# Substitutions in a nanobody directed at an ABM domain protein

The target is an ABM domain-containing protein from an Alphaproteobacteria bacterium. The site spans a helical surface and a neighbouring strand, and it mixes charged and hydrophobic side chains.

Target sequence: MKGVFAIIVKFTLKPGMADAFRPLILENAAASVRDEPTCRQFQVLNDEQSSEVIFLYEVYDDAAALEAHRETPHFKKFIETANEMIAEREIQRCTLMHS

Starting binder, a 125-residue nanobody: QVQLVETGGGLVQAGGSLRLSCAASGRTFSLYTMAWFRQAPGTEREFVALINSGGRTEYADSVKGRFVISRDNDKNMAYLQMNSLKSEDTAIYYCGAQFYSNLSNGNSEKAYEYWGQGTQVTVSS

Structure prediction before any mutation:
């Protein structure tokens, strides 16, 4: 079975950074779906109990598409501006088995 | 897809030195935070050192003053110079990579999404 590629990301933001971080990640998400033919979904989720915990669910045609995403101007802009707001990051690489 | 390959491991006497190299494939190496972790049999993978995209370094207390991490963005390489080696430094050393520069959990393997296969360092007494 051909596996569509996905990642699950957890950001824990530095205290007080949620309002500043939100527009940055939302613009990166919107640009990814809009401008990358191989980005299928880019969901941004806020934890129900903490405004400073953000999850991403990103779906790509394959692992190479994720690498292409990381070369885009919108990703580089996100990294350059958001780095100082993020305290912790965890990432899980996945194969999408059912959609 | 980013691939990481470690080289430079081997057998060395206590007090000696080794230099590990991590070759990275991929077009965005200069954006990565590069790290070294190590694992002895029966233990968890332990943080050793990191160097972020801007050149800032962090070290585990156990290696501070003895190990030096560096990078060469033109060659897509990260290095770990290991001096004054002790038997406790015996482990498989792994190179890891991720895109974030200032994580408080940069010393956690959970922060890293790319890993090499590891290279064995054995320090004899």
């Amino acid at each position: 079975m051909k596996g569509v590629f996905a990642i699950i990301v957890k950001f824990t933001l530095k205290p007080g950074m949620a309002d500043a971080f939100r527009p940055l990640i939302l613009e990166n998400a919107a640009a990814s779906v809009r401008d990358e033919p191989t980005c299928r979904q880019f969901q941004v989720l806020n934890d129900e109990q903490s405004s400073e915990v953000i999850f991403l669910y990103e779906v790509y045609d394959d692992a190479a598409a994720l690498e292409a995403h990381r070369e885009t101007p919108h990703f580089k802009k996100f990294i350059e501006t958001a780095n100082e707001m993020i305290a912790e990051r965890e990432i899980q690489r996945c194969t999408l088995m059912h959609s | 897809q980013v691939q990481l390959v470690e080289t430079g491991g081997g057998l060395v006497q206590a007090g000696g030195s080794l230099r590990l190299s991590c070759a990275a494939s991929g077009r965005t190496f200069s954006l990565y935070t590069m790290a070294w972790f190590r694992q002895a049999p029966g233990t968890e993978r332990e943080f050793v050192a990191l160097i972020n995209s801007g050149g800032r370094t962090e070290y585990a207390d156990s290696v501070k003053g003895r190990f030096v991490i560096s990078r060469d963005n033109d060659k897509n390489m990260a290095y770990l110079q290991m001096n004054s080696l002790k038997s406790e430094d015996t482990a498989i050393y792994y190179c890891g990579a991720q895109f974030y520069s200032n994580l408080s959990n940069g010393n956690s393997e959970k922060a890293y999404e790319y890993w090499g296969q590891g290279t064995q360092v054995t320090v004899s007494s």

All structures and binding outcomes described here are computed predictions, and none comes from an assay. Residues are numbered sequentially along each chain, without an antibody numbering scheme.

The starting binder works mainly through CDR3, its third binding loop. On the helical side, its Phe99 rests against target Arg70 and Phe75, while its Tyr100 reaches target Ile79. Binder residues 103 to 105 follow the target strand around Ala87 to Arg89, and binder Glu113 pairs with target Arg70 and Arg89. Each variant is made from the best design so far, called the parent sequence.

## 1. Leu103→Tyr and Ser104→Arg

With Leu103→Tyr and Ser104→Arg in CDR3, the binder may well bind the target more avidly, according to the prediction.

Binder Leu103 lies against target Ile86, Glu88 and Arg89. Tyrosine keeps the contacts with Ile86 and Arg89 and adds packing and a hydrogen bond with target Asn83. Binder Arg104 retains the backbone-to-backbone bond with target Ala87, and trades serine's side-chain hydrogen bond for packing and a salt bridge to target Glu88. Either substitution could supply the gain, and both are carried forward.

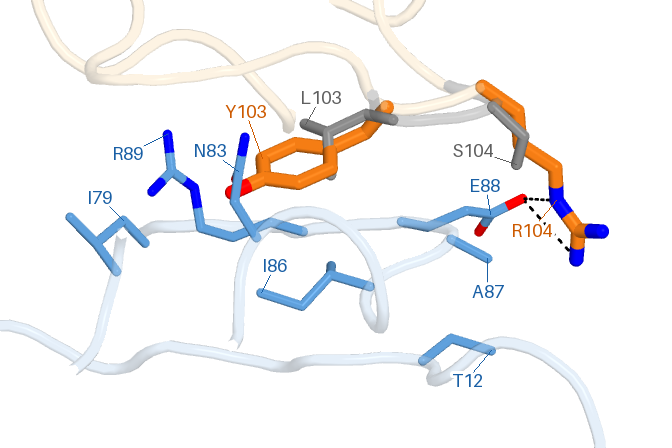
Leu103→Tyr and Ser104→Arg near target Asn83, Ile86, Glu88 and Arg89, with old side chains gray, new ones orange and target residues blue. The close-ups each come from a single predicted structure, whose polar contacts are dashed; the text goes by what most predictions agree on, which may be fewer bonds.

## 2. Tyr100→Val

Were the binder to take on Tyr100→Val in CDR3, the predicted result would be weaker binding.

In the parent sequence, Tyr100 leans on target Ile79. The variant has no reliably modelled pose, but a short, branched valine plausibly cannot cover this helical patch as an aromatic ring does. Tyrosine stays.

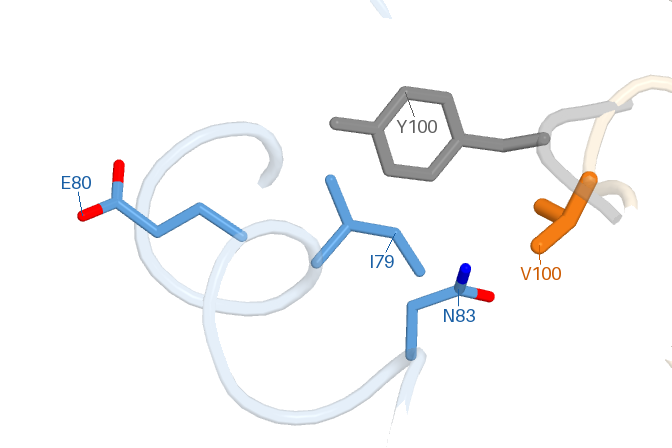
Tyr100→Val beside target Ile79, Glu80 and Asn83.

## 3. Tyr103→Leu

Should Tyr103→Leu be made, recognition of the target is expected to deteriorate.

Leucine resumes its original packing and gives up target Asn83. Hydrogen bonds from binder Phe99 to target Arg89 and from binder Tyr114 to target Arg93 also disappear. This reversal isolates position 103 and supports keeping tyrosine, probably because it offers both a packing surface and a polar group.

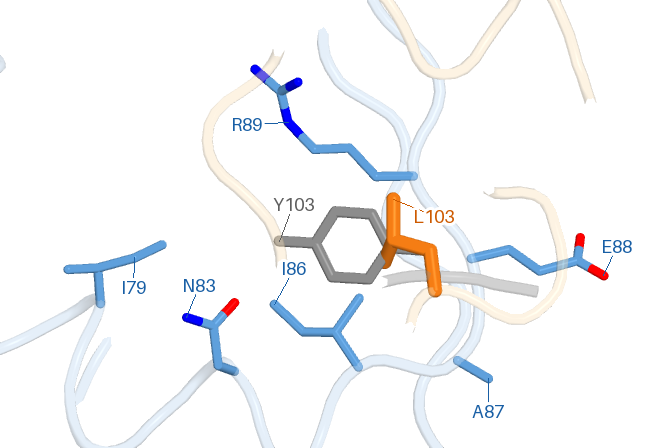
Tyr103→Leu among target Asn83, Ile86, Glu88 and Arg89.

## 4. Asn102→Phe and Ala111→Ser

Compared with the parent sequence, Asn102→Phe and Ala111→Ser in CDR3 produce far looser predicted binding.

Binder Asn102 only grazes target Asn83, and binder Ala111 only brushes target Arg89 and Ile91. Such faint contacts do not explain the loss, and the variant gives no dependable structure to inspect. Neither substitution is kept.

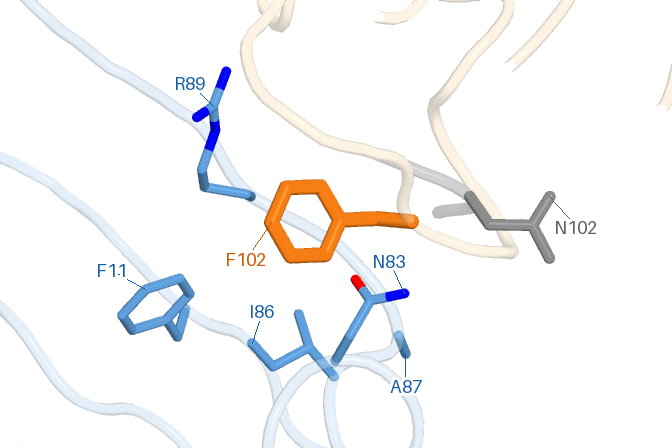
Asn102→Phe near target Phe11, Asn83, Ile86 and Arg89.

## 5. Glu113→Gln

With Glu113→Gln in CDR3, the modelled binder appears to bind the target much less tightly.

Binder Glu113 forms a salt bridge with target Arg70 and touches target Ile91. Glutamine has nearly the same size but no charge. Although the variant's pose is uncertain, this suggests that the negative charge matters in an arginine-rich part of the site. Glutamate is retained.

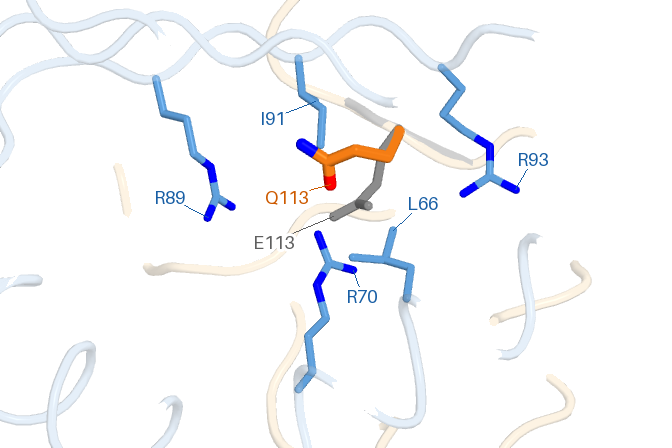
Glu113→Gln, laid onto the parent pose, with target Arg70, Arg89, Ile91 and Arg93.

## 6. Thr28→Ile and Asn102→Thr

With Thr28→Ile in CDR1 and Asn102→Thr in CDR3, the prediction is that the binder may well bind far less avidly.

Binder Thr28 makes only marginal contact with target Glu67 and Glu71, and binder Asn102 is similarly peripheral. No clear pose emerges, and the old contacts leave the loss unexplained. The parent sequence stands.

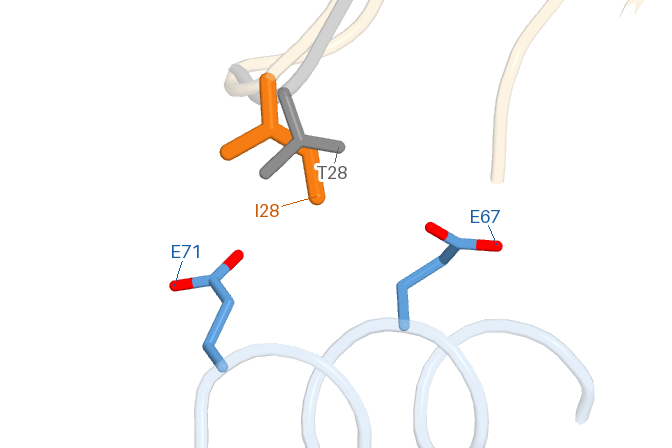
Thr28→Ile beside target Glu67 and Glu71.

## 7. Ser101→Thr and Tyr114→Pro

Were the binder to take on Ser101→Thr and Tyr114→Pro in CDR3, the computed result would be a large loss of binding.

Binder Ser101 has no lasting target contact, whereas Tyr114 hydrogen-bonds to target Glu67 and Arg93 and lies against the latter. Proline lacks tyrosine's hydroxyl and restricts the backbone. That makes it the likelier cause, though the substitutions are not separated and the complex cannot be placed reliably. Both are dropped.

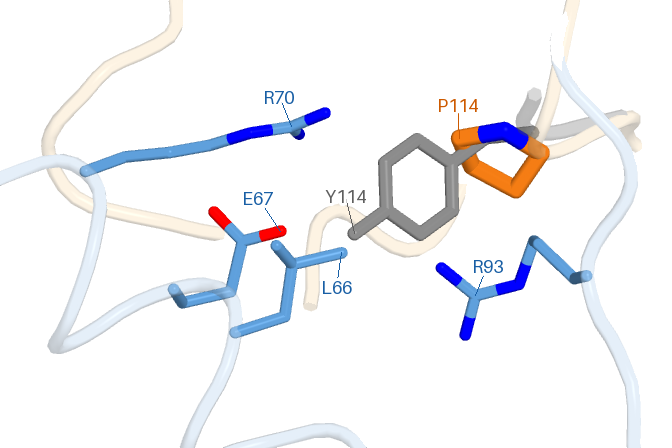
Tyr114→Pro, laid onto the parent pose, with target Glu67, Arg70 and Arg93.

## 8. Arg104→Tyr and Asn105→Val

Should Arg104→Tyr and Asn105→Val be made in CDR3, recognition is predicted to deteriorate sharply.

Both parent residues hold the target strand. Binder Arg104 engages target Ala87 and Glu88, while binder Asn105 touches target Glu88 and hydrogen-bonds to the backbone of target Arg89. Tyrosine cannot form the salt bridge, and valine's side chain cannot form the hydrogen bond. With two changes and no trustworthy pose, the cause remains open, and the pair is set aside.

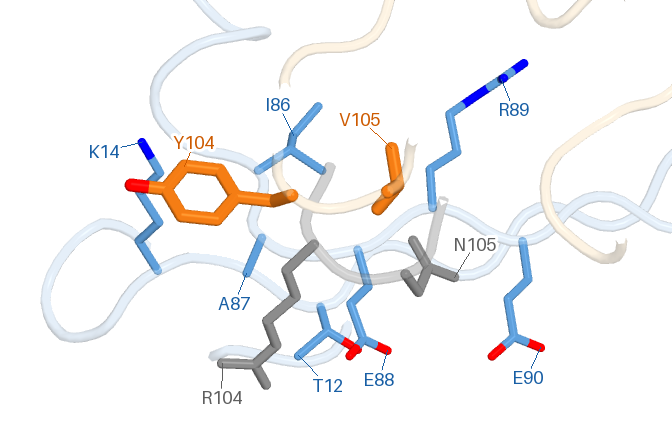
Arg104→Tyr and Asn105→Val along target Ala87, Glu88, Arg89 and Glu90.

## 9. Asn105→Ser and Glu113→Leu

Relative to the parent sequence, Asn105→Ser and Glu113→Leu produce much looser computed binding.

Serine has less reach than asparagine toward the backbone of target Arg89. Leucine might still touch target Ile91, but cannot pair with target Arg70. The variant lacks a convincing pose and is discarded. Its loss fits a need for charge at binder position 113, though serine may contribute.

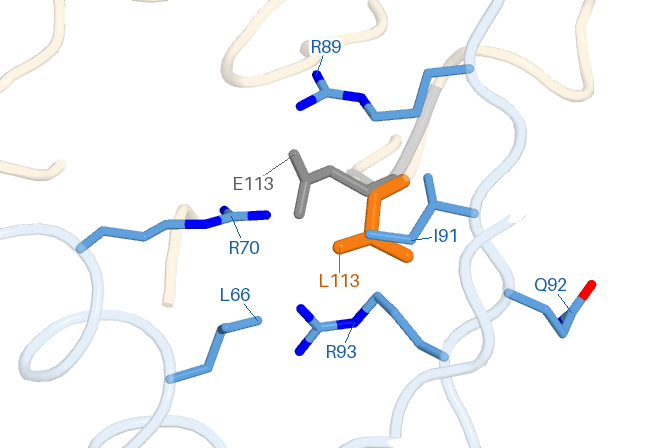
Glu113→Leu, laid onto the parent pose, with target Arg70, Arg89 and Ile91.

## 10. Tyr32→Arg and Asn102→Phe

With Tyr32→Arg in CDR1 and Asn102→Phe in CDR3, the binder appears in the prediction to bind less tightly.

Binder Tyr32 hydrogen-bonds to target Glu67 and Arg70. An arginine could attract the first but repel the second, although no firm pose shows this. Phenylalanine meanwhile adds bulk where binder Asn102 scarcely meets the target. Either could be responsible, and neither is adopted.

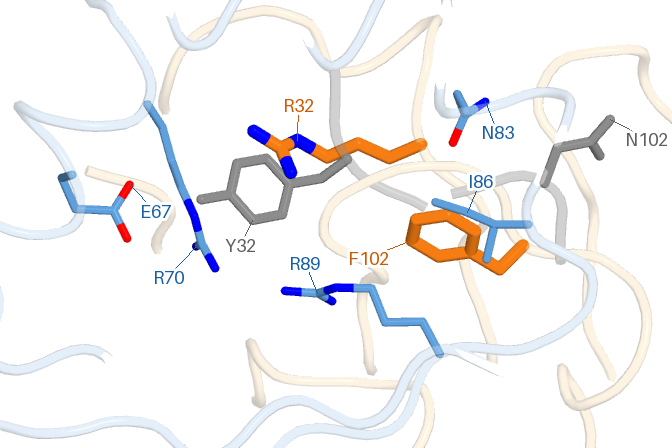
Asn102→Phe and Tyr32→Arg with target Glu67, Arg70, Asn83 and Ile86.

## 11. Tyr103→Thr and Glu113→Tyr

With Tyr103→Thr and Glu113→Tyr, the binder may well bind far less avidly, as modelled.

Threonine is probably too short to span target Asn83, Ile86 and Arg89 as binder Tyr103 does. Tyrosine at 113 removes the charge that pairs with target Arg70. The new contacts are uncertain, but both positions have already been sensitive to single substitutions. The parent sequence is unchanged.

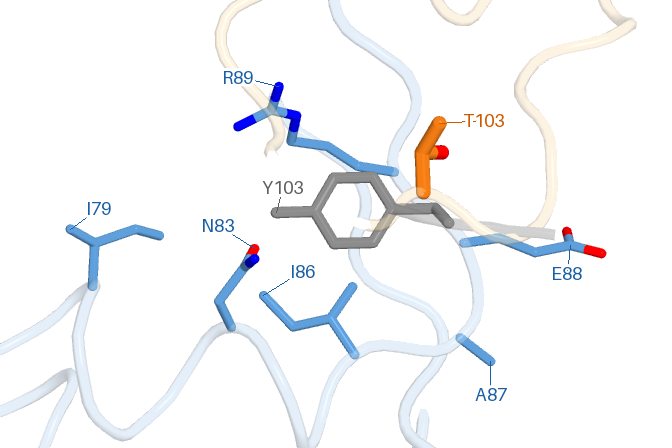
Tyr103→Thr, laid onto the parent pose, with target Asn83, Ile86 and Arg89.

## 12. Tyr103→Leu and Ala111→Ser

Were the binder to take on Tyr103→Leu and Ala111→Ser, the expected result would be reduced binding.

Leucine again lies against target Ile86, Glu88 and Arg89 without bonding to Asn83. Binder Ser111 gains a backbone hydrogen bond to target Arg89, and binder Tyr100 packs more widely, but binder Tyr32, Phe99 and Tyr114 each lose a hydrogen bond. The new contacts apparently do not compensate, and the variant is left behind.

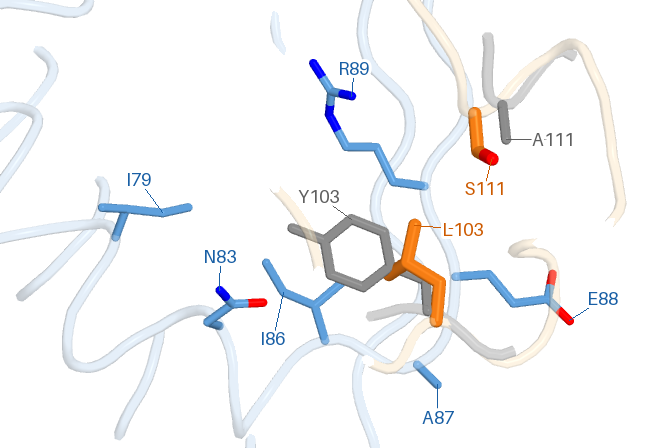
Tyr103→Leu and Ala111→Ser with target Asn83, Ile86, Glu88 and Arg89.

## 13. Ser53→Tyr and Arg104→Ala

Should Ser53→Tyr in CDR2 and Arg104→Ala in CDR3 be made, recognition is predicted to improve.

Binder Ser53 has no stable contact, and tyrosine there only skims target Asn83. Binder Ala104 gives up arginine's packing and its salt bridge to target Glu88, yet keeps the backbone bond to target Ala87. Binder Tyr100 also gains a backbone hydrogen bond to target Asn83.

The salt bridge thus seems dispensable here, while backbone pairing persists with serine, arginine or alanine. The gain cannot be assigned to one substitution, and both enter the parent sequence.

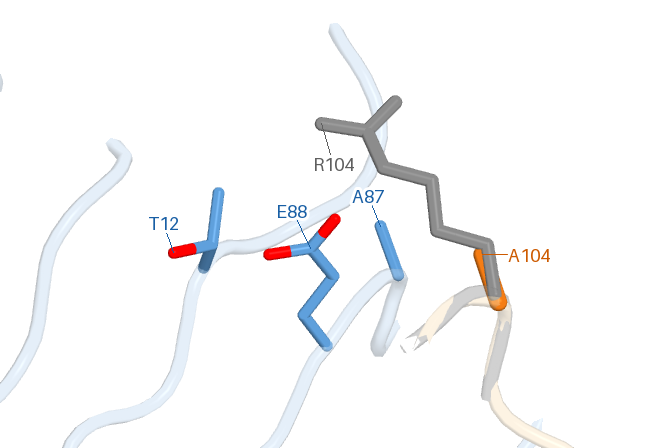
Arg104→Ala beside target Thr12, Ala87 and Glu88.

## 14. Gln98→Ser and Tyr100→Phe

Compared with the updated parent sequence, Gln98→Ser and Tyr100→Phe in CDR3 produce tighter predicted binding.

Binder Gln98 hardly meets target Arg89, whereas the smaller serine hydrogen-bonds to it. Binder Phe100 preserves the packing against target Ile79 and Asn83, though the backbone bond to Asn83 goes. Elsewhere, binder Tyr103 gains contact with target Glu88, and binder Glu113 with target Arg93.

Taken with the valine variant, this suggests that position 100 needs its ring more than its hydroxyl. Both substitutions are carried forward, with their separate contributions unknown.

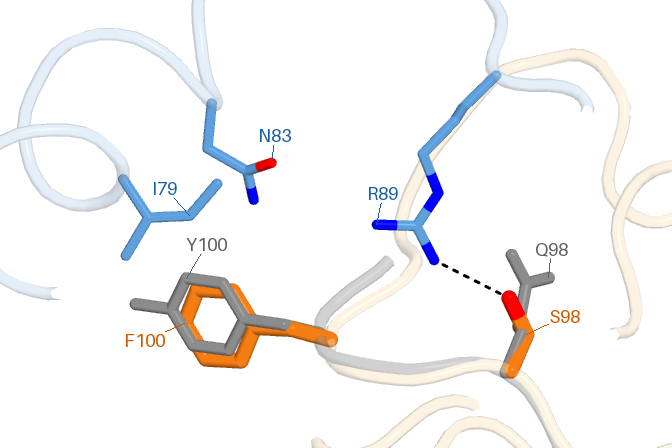
Tyr100→Phe and Gln98→Ser with target Ile79, Asn83 and Arg89.

## 15. Phe99→Pro

With Phe99→Pro in CDR3, the modelled binder appears to bind far less tightly.

Binder Phe99 sits against target Arg70 and Phe75 while its backbone hydrogen-bonds to target Arg89. Proline removes the aromatic ring and constrains the backbone, so it could disturb both interactions. No well-defined pose is available to distinguish these effects, and phenylalanine stays.

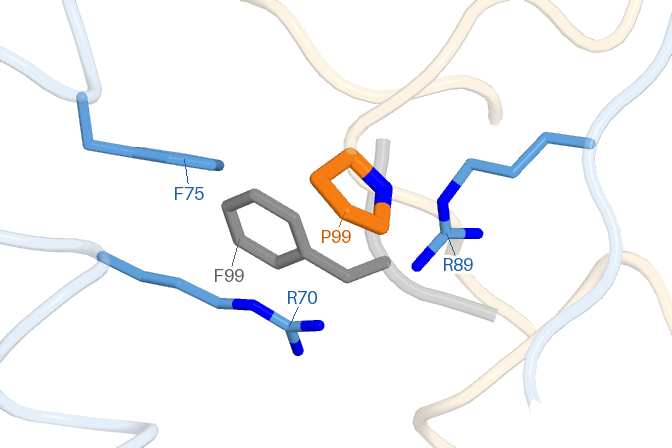
Phe99→Pro beside target Arg70, Phe75 and Arg89.

## 16. Gly54→Asp

With Gly54→Asp in CDR2, the binder may well bind more avidly, by the computed comparison.

Neither glycine nor aspartate makes a persistent target contact, so the contacts do not explain the gain. Reduced loop flexibility or a longer-range effect of charge is conceivable. Asp54 joins the parent sequence.

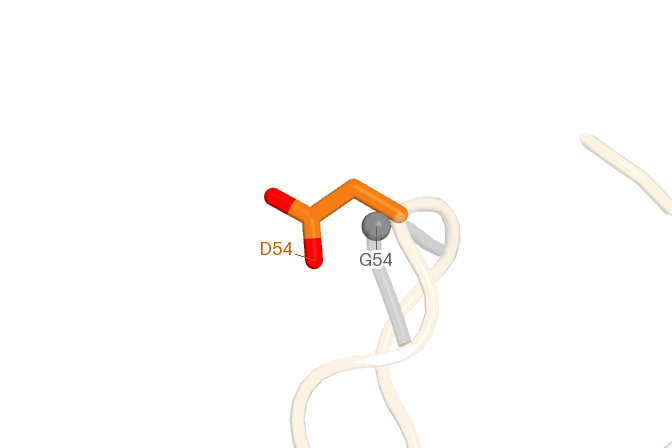
Gly54→Asp, with no target residue close enough to be drawn.

## 17. Arg27→Lys and Tyr32→Thr

Were the binder to take on Arg27→Lys and Tyr32→Thr in CDR1, the predicted result would be a large loss of binding.

Binder Arg27 forms a salt bridge with target Glu71, whereas lysine offers packing and a backbone hydrogen bond. Binder Thr32 loses tyrosine's bond to target Glu67. The pose shifts: binder Gln1 and Leu31 gain contacts, but binder Tyr103 loses its bond to target Asn83 and its packing against Glu88 and Arg89. Changes in one loop can apparently unsettle another, and neither is kept.

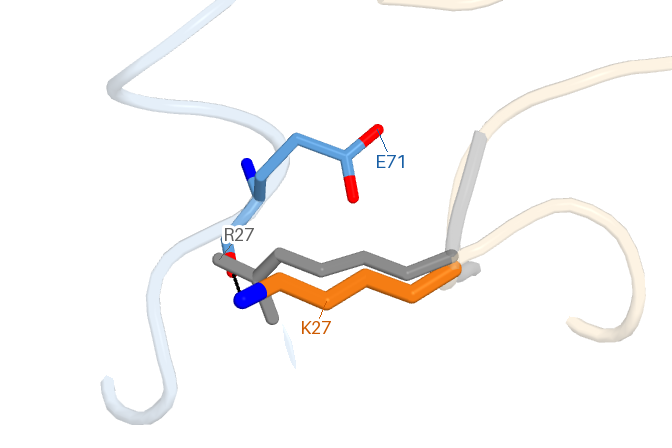
Arg27→Lys beside target Glu71, with the parent binder laid onto the new pose.

## 18. Tyr32→Ser and Phe100→Ala

Should Tyr32→Ser in CDR1 and Phe100→Ala in CDR3 be made, recognition is expected to deteriorate greatly.

Binder Ser32 no longer reaches target Glu67. Binder Ala100 makes a backbone hydrogen bond to target Asn83 but loses the ring's packing there and on target Ile79. Binder Tyr114 also exchanges its bond to target Arg93 for one to Arg70. Both small side chains probably lack the necessary reach, though their effects are not separated. The parent sequence stands.

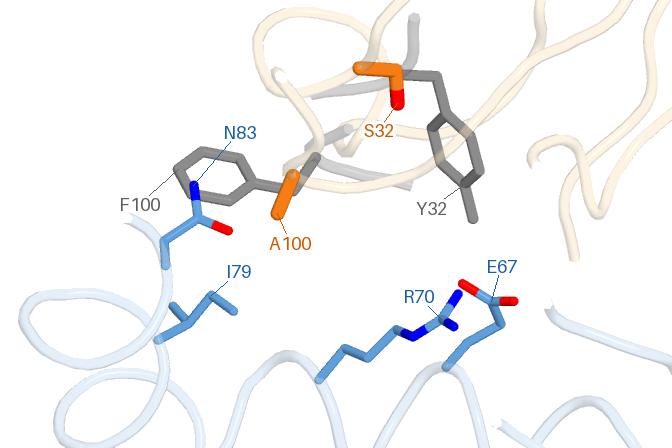
Phe100→Ala and Tyr32→Ser with target Glu67, Arg70, Ile79 and Asn83.

## The final design and what the target favors

The best design is variant 16, which is predicted to bind far better than the starting nanobody. Its net substitutions are Ser53→Tyr, Gly54→Asp, Gln98→Ser, Tyr100→Phe, Leu103→Tyr and Ser104→Ala.

Final sequence: QVQLVETGGGLVQAGGSLRLSCAASGRTFSLYTMAWFRQAPGTEREFVALINYDGRTEYADSVKGRFVISRDNDKNMAYLQMNSLKSEDTAIYYCGASFFSNYANGNSEKAYEYWGQGTQVTVSS

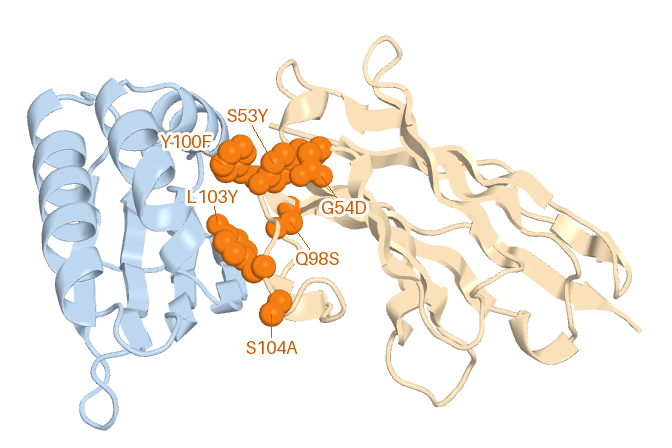
The final complex, with the target pale blue, the binder pale orange and side chains that differ from the start as orange spheres.

The predictions favor an aromatic CDR3. Binder Phe99 covers target Arg70 and Phe75, a ring at position 100 covers target Ile79 and Asn83, and binder Tyr103 combines packing with a hydrogen bond to target Asn83. They also favor a negative charge at binder position 113, where glutamate pairs with target Arg70 and Arg89.

Along the target strand, the favored design relies on hydrogen bonds. Binder Ala104 and Lys110 pair backbone to backbone with target Ala87 and Ile91, while the small polar Ser98 and Asn105 engage target Arg89. On the helical side, binder Tyr32 and Tyr114 bond to target Glu67, and binder Arg27 pairs with target Glu71. Support for these side chains comes from contacts and paired substitutions, so it is less direct.

The predictions argue against neutralizing binder Glu113, shrinking the interface aromatics or replacing them with proline. Positions with little contact also deserve care: Asp54 is favored, and every variant that replaces Asn102 fares worse, though always alongside another substitution.